# Fitting a nanobody to the rhodanese domain of CDC25A

An arginine-rich surface poses an awkward chemical problem, because each arginine offers both a positive charge to pair with and a long side chain to pack against. This site, on the rhodanese domain of human M-phase inducer phosphatase 1 (CDC25A), mixed helical arginines with glutamates and lay beside a strand bearing nonpolar and aromatic residues.

The target sequence was: LIKEFVIIDCRYPYEYEGGHIKGAVNLHMEEEVEDFLLKKPIVPTDGKRVIVVFHCEFSSERGPRMCRYVRERDRLGNEYPKLHYPELYVLKGGYKEFFMKCQSYCE

The starting nanobody (VHH) was: QLQLVESGGGLVQAGGSMRLSCAASGFTFDDYVGWHRQAPGKQRELVAKILYGTITYDDSVKGRFTISRDNTKNTVYLQMNSLKVEDTAVYYCAADTFEGTRLGDYWGQGTQVTVSS

Modelled complex:
Amino acid sequence: LIKEFVIIDCRYPYEYEGGHIKGAVNLHMEEEVEDFLLKKPIVPTDGKRVIVVFHCEFSSERGPRMCRYVRERDRLGNEYPKLHYPELYVLKGGYKEFFMKCQSYCE
Amino acid sequence: QLQLVESGGGLVQAGGSMRLSCAASGFTFDDYVGWHRQAPGKQRELVAKILYGTITYDDSVKGRFTISRDNTKNTVYLQMNSLKVEDTAVYYCAADTFEGTRLGDYWGQGTQVTVSS
Repeated sequence: LIKEFVIIDCRYPYEYEGGHIKGAVNLHMEEEVEDFLLKKPIVPTDGKRVIVVFHCEFSSERGPRMCRYVRERDRLGNEYPKLHYPELYVLKGGYKEFFMKCQSYCE
Repeated sequence: QLQLVESGGGLVQAGGSMRLSCAASGFTFDDYVGWHRQAPGKQRELVAKILYGTITYDDSVKGRFTISRDNTKNTVYLQMNSLKVEDTAVYYCAADTFEGTRLGDYWGQGTQVTVSS
């Protein structure tokens, strides 16, 4: 099965413009993330799973907070145990660590 | 194996008080715990939460409800005072915790609170 990955860069726009993971979407405000993920949930092709990965520079504060915000809003919009996004992750080490290890996947 | 169990609900007269408890088994409460409620015919709404030590309440319950936790008993509480008929709902405990990089999601089955006039 093929997974659909959505990478949310929770840093401010100037940080994103200074370098980011290829394909990442820059969403630093809760309203932006809710609009992007939950107002019209992403529904991949049949049989695929959607995996959402959040990060900031170090993934110690902004990323994890946004990840939990999405979970909270998803719970409010669904009857247990349903979630639009049951697979939410935070990128360990953030952009800093990713850039150091995986520069070819950055732009 | 991993579950949340709510208790303490029941029937209470308007103006009364009630304390709900939520016990976790199979994991320890971490950075997020919350209480939600769902009244008949309405959508589930957040009542109170603790996120990274910061407590947030819905405006409709501010000053009347208090969320707290007891880490020695791995239990979260919702103290409800000055209850109104509008507080009638099924109350759900919710928690999440990071298991490595993945955010886990845990909910209880709910406990009924009925406030009579």

Residues were numbered sequentially along each chain, not by an antibody scheme. All structures and changes in binding were computed, and none was measured at the bench. Each variant was made from the best design so far, the incumbent, and compared with it.

## 1. T101Q

There was reason to expect that T101Q made binding neither stronger nor weaker. Binder T101, in CDR3, formed a main-chain hydrogen bond with the backbone of target V90 and rested against K92. Glutamine kept both and added a hydrogen bond to the K92 backbone, while gains elsewhere included a salt bridge from binder R102 to target E87. The extra contacts brought no evident advantage, and the starting design remained the incumbent.

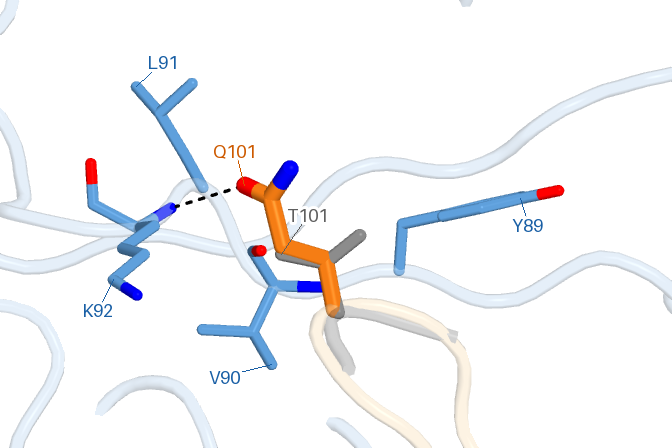
T101Q is shown with the old side chain in gray, the new one in orange, and target Y89, V90, L91 and K92 in blue. These views use one predicted model apiece and draw its polar contacts as dashes; the text follows the consensus of the predictions, so the two can differ.

## 2. D96Y

Following D96Y, the binder was predicted to hold the target far more tightly. This CDR3 aspartate had formed a salt bridge with target R75. Tyrosine gave that up, kept the hydrogen bond from its backbone to R68, and lay across R68, R71 and E72 of the target helix. Binder Y32 also gained a hydrogen bond to target E72. Covering these long side chains with a ring was apparently worth more than the lost charge pair, and D96Y was carried forward.

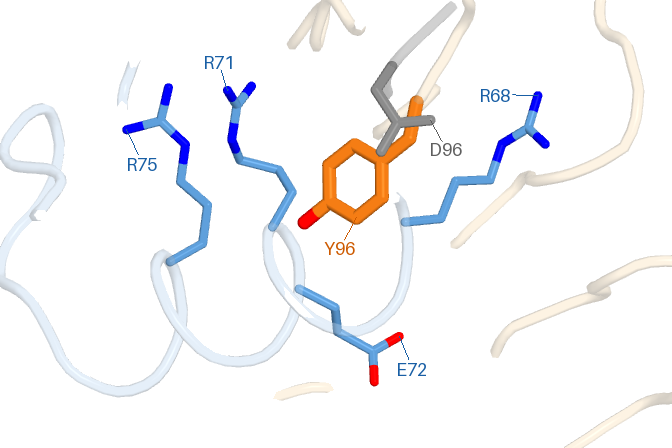
D96Y is shown with target R68, R71, E72 and R75.

## 3. D105E

After D105E, the modelled binder likely bound as before. Like aspartate, glutamate at this CDR3 position leaned on target R71 and formed salt bridges with R71 and R75. The flexible arginines could presumably accommodate an acid longer by one methylene. The incumbent kept D105.

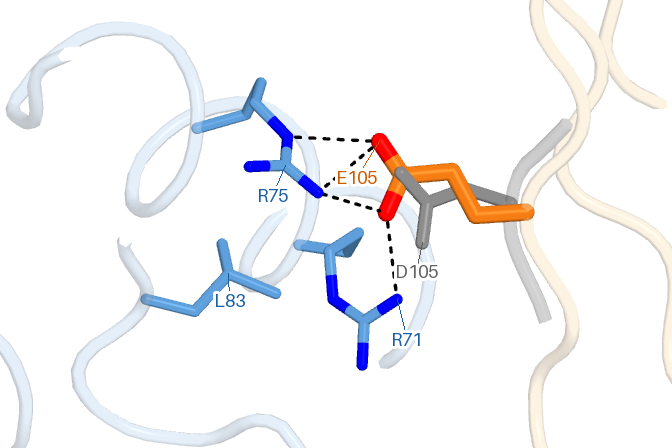
D105E is shown with target R71, R75 and L83.

## 4. D30K

There was reason to expect that D30K weakened binding. In the incumbent, D30 of CDR1 formed a salt bridge with target R68, whereas lysine found no consistent partner. Binder Y32 and Y52 also lost interactions with R68, and Y32 traded its hydrogen bond to target E72 for simple packing. Reversing a charge beside the arginine seemed to unsettle its neighbours, and the substitution was dropped.

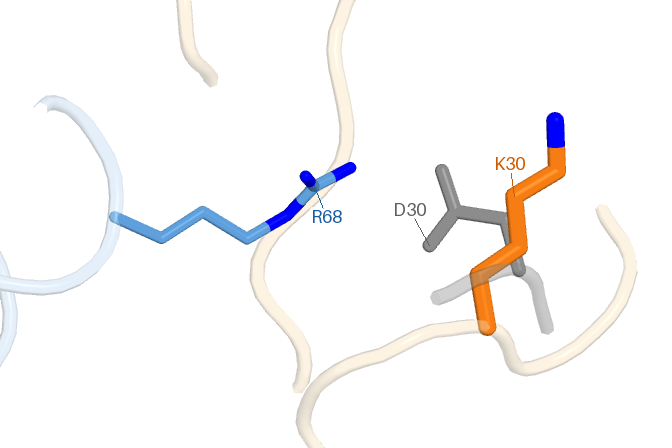
D30K is shown with target R68.

## 5. R102M

Following R102M, the variant was predicted to bind about as tightly as the incumbent. R102, in CDR3, lay against Y89 on the target strand. Methionine preserved that contact and also touched target E87, suggesting that a long side chain could serve here without a positive charge. The arginine stayed.

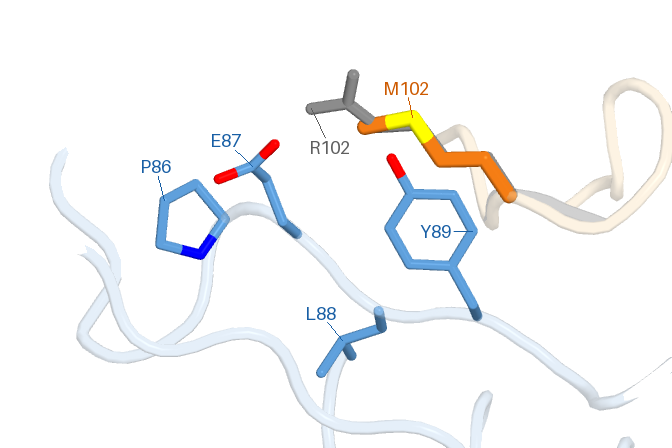
R102M is shown with target P86, E87, L88 and Y89.

## 6. Y96N

After Y96N, the modelled binder likely bound more loosely. Asparagine retained the hydrogen bond from its backbone to target R68 but lost the ring's packing against R68, R71 and E72. Hydrogen bonds from binder Y32 to target E72 and from binder Y52 to target R68 went too. Since both aspartate and neutral asparagine fell short of tyrosine, the earlier gain probably owed more to the ring than to the removal of a charge. Y96 was retained.

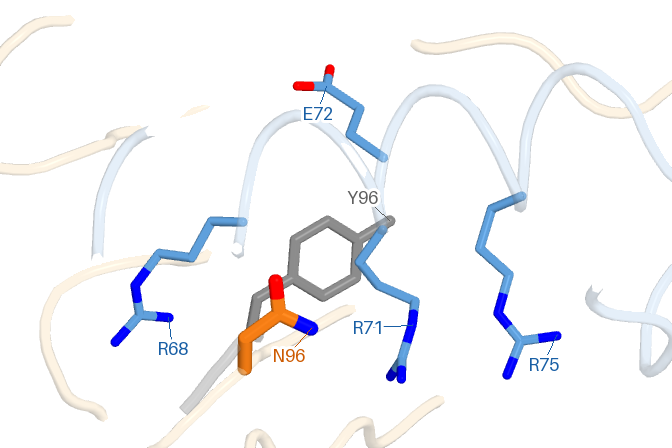
Y96N is shown with target R68, R71, E72 and R75.

## 7. R102K

R102K was expected to leave binding essentially unchanged. Lysine rested on target Y89 just as arginine had, although binder D105 no longer packed against target R71. Arginine, methionine and lysine had now all performed alike, so the guanidinium group appeared dispensable. The incumbent stood.

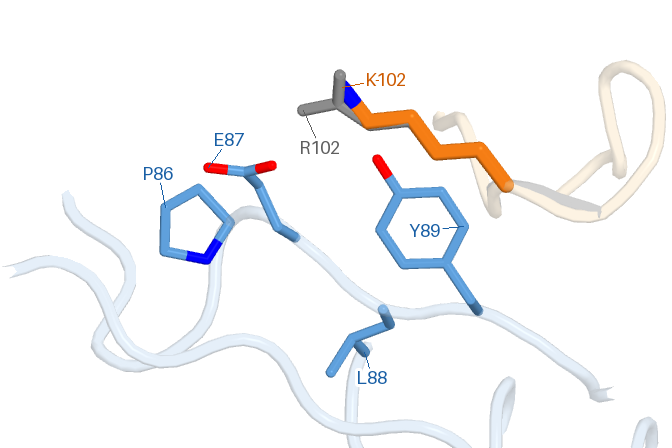
R102K is shown with target P86, E87, L88 and Y89.

## 8. T101V

Following T101V, predicted binding was probably weaker, though the result left some doubt. Valine has nearly the shape of threonine, with a methyl replacing the hydroxyl, and it kept the backbone pairing with target V90 and the packing against V90 and K92. Farther away, binder K49 lost its packing against target E72, as did binder D105 against target R71. The local contacts did not explain the outcome, and threonine stayed.

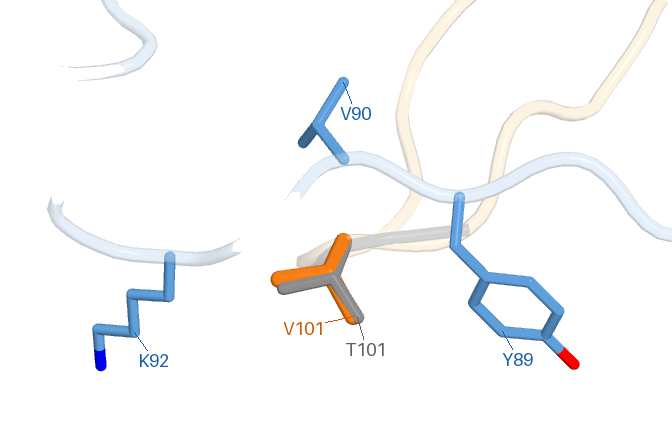
T101V is shown with target Y89, V90 and K92.

## 9. L103R

After L103R, the binder was predicted to bind far more loosely. L103, in CDR3, had nestled between the target's helix and strand, touching C67, R68, R71 and L88 while pairing its backbone with that of L88. With arginine there, the nanobody could not be placed reliably, so no new contacts could be trusted. A longer, positive side chain was plausibly a poor fit for a snug space flanked by arginines. The incumbent kept its leucine.

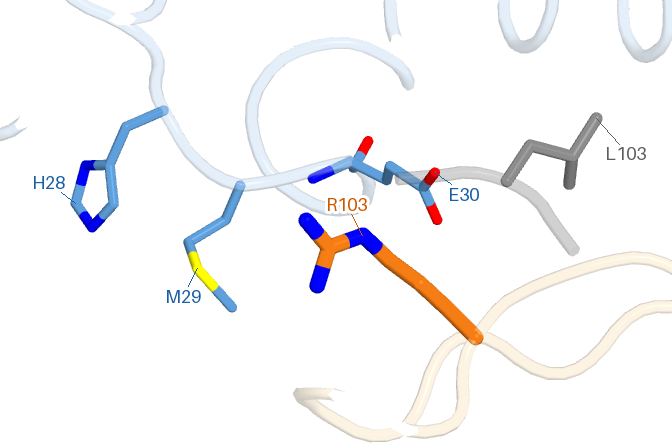
L103R is shown with the old binder superimposed on the new pose, alongside target H28, M29 and E30.

## 10. T101M

There was reason to expect that T101M neither strengthened nor weakened binding. Methionine kept the backbone hydrogen bond with target V90 and the contact with K92, but no longer packed against V90. Other contacts shifted in both directions, with binder R102 gaining a hydrogen bond to target Y89 and binder Y32 leaving target R68. Because methionine was tolerated, loss of the hydroxyl alone could hardly account for the valine result. T101 again stayed.

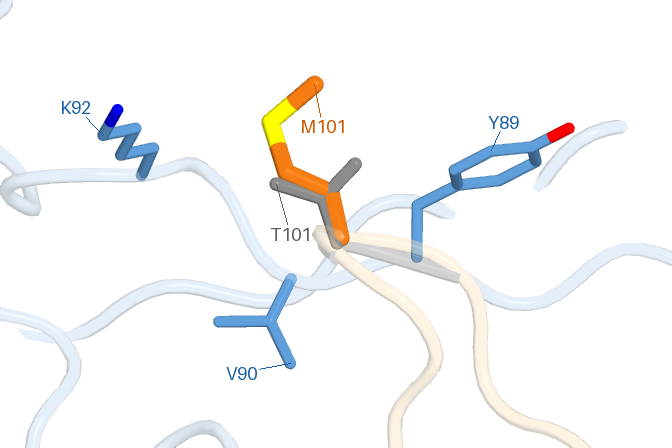
T101M is shown with target Y89, V90 and K92.

## 11. Y32L

Following Y32L, the binder was predicted to hold the target less tightly. Y32, in CDR1, had lain against target R68 and hydrogen-bonded to E72. Leucine still reached R68 but had no hydroxyl to offer E72, and binder Y96 lost its packing against both of these target residues. Y32 may therefore have helped to seat Y96 as well as making its own contacts. The substitution was discarded.

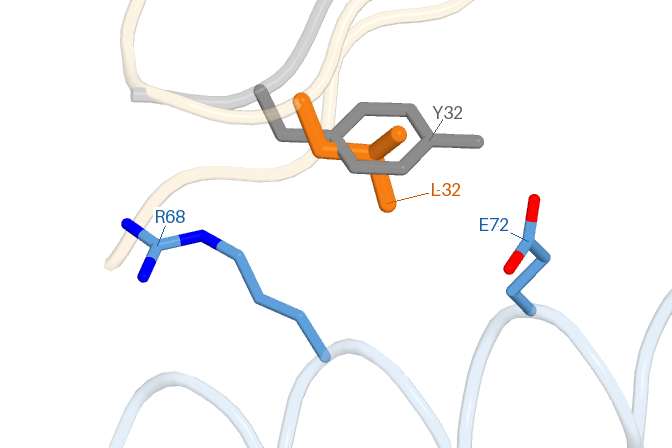
Y32L is shown with target R68 and E72.

## 12. L51D

After L51D, the modelled binder likely bound tighter. L51, in CDR2, had only grazed target R65 and R68. Aspartate formed a salt bridge with R68, and its backbone hydrogen-bonded to R65. Among the accompanying shifts, binder D30 gave up its own bridge to R68, and framework H36 met target L76. An acid evidently suited this positive patch better than a loosely engaged leucine, and L51D joined D96Y in the incumbent.

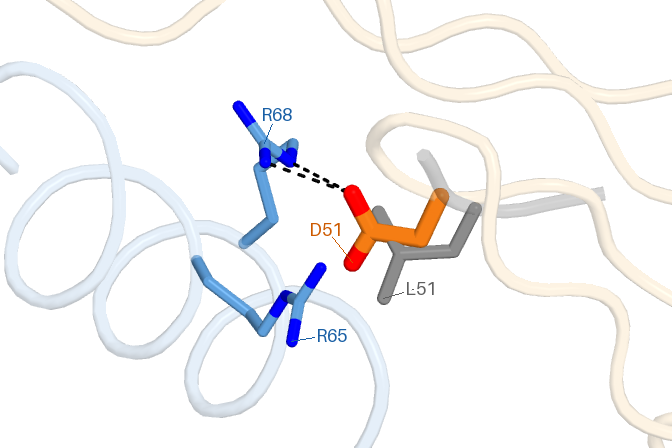
L51D is shown with target R65 and R68.

## 13. Y52R

There was reason to expect that Y52R made binding slightly stronger. In the new incumbent, Y52 of CDR2 rested against E61 in a target loop. Arginine kept that contact, added a salt bridge with E61 and hydrogen-bonded to the backbone of target S60. A positive residue could apparently help even on this arginine-rich face when it had an acidic partner. Y52R was carried forward.

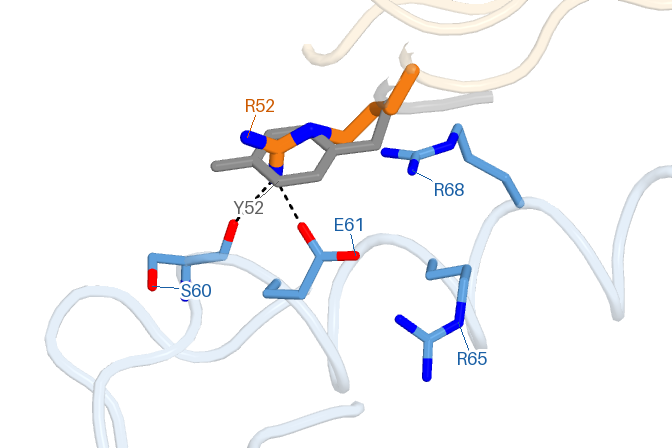
Y52R is shown with target S60, E61, R65 and R68.

## 14. D51L

Following D51L, the binder was predicted to bind far less tightly. The restored leucine lost the salt bridge with target R68 and merely brushed E72, while binder Y32 lost its packing against R68 and its hydrogen bond to E72. Binder D30 regained its bridge to R68, but binder R52 now sat close to the like charge of target R65. The reversal cost more than L51D had gained, perhaps because D51 also offset the positive charge since introduced next door. D51 was kept.

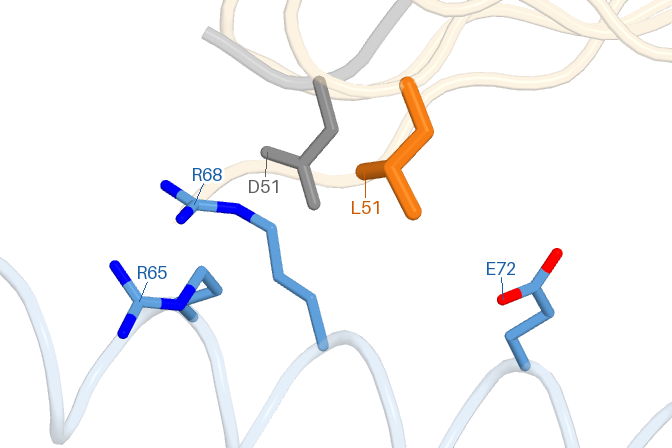
D51L is shown with target R65, R68 and E72.

## The final design and what the target favored

The best design combined L51D, Y52R and D96Y. It had a confidently modelled interface and was predicted to bind far better than the starting nanobody.

Its sequence was: QLQLVESGGGLVQAGGSMRLSCAASGFTFDDYVGWHRQAPGKQRELVAKIDRGTITYDDSVKGRFTISRDNTKNTVYLQMNSLKVEDTAVYYCAAYTFEGTRLGDYWGQGTQVTVSS

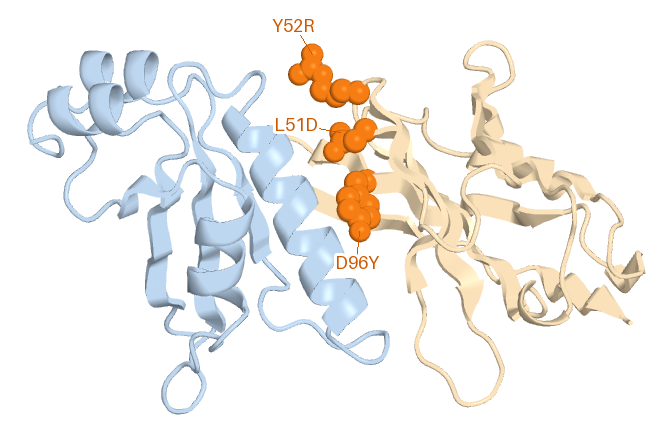
The whole final complex is shown with the target in pale blue, the binder in pale orange, and the side chains changed by L51D, Y52R and D96Y as orange spheres.

The predictions favored a CDR3 that placed leucine at 103 between the target's helix and strand, and tyrosine at 96 across target R68, R71 and E72, supported by another tyrosine at binder position 32. Binder F98, W107 and K49 also contacted the target, but their importance went untested.

Around that core, the predictions favored charges matched to local partners: an acid at binder 51 for target R68, either acid at binder 105 for target R71 and R75, and, for a slight gain, arginine at binder 52 for target E61. Along the target strand, binder 102 accepted each long side chain tried, while 101 paired through its backbone and accepted threonine, glutamine or methionine, though probably not valine. The changes to avoid in the binder were replacing Y32 or Y96 with smaller side chains, putting lysine at 30 and, above all, putting arginine at 103 or leaving R52 without its neighbouring acid.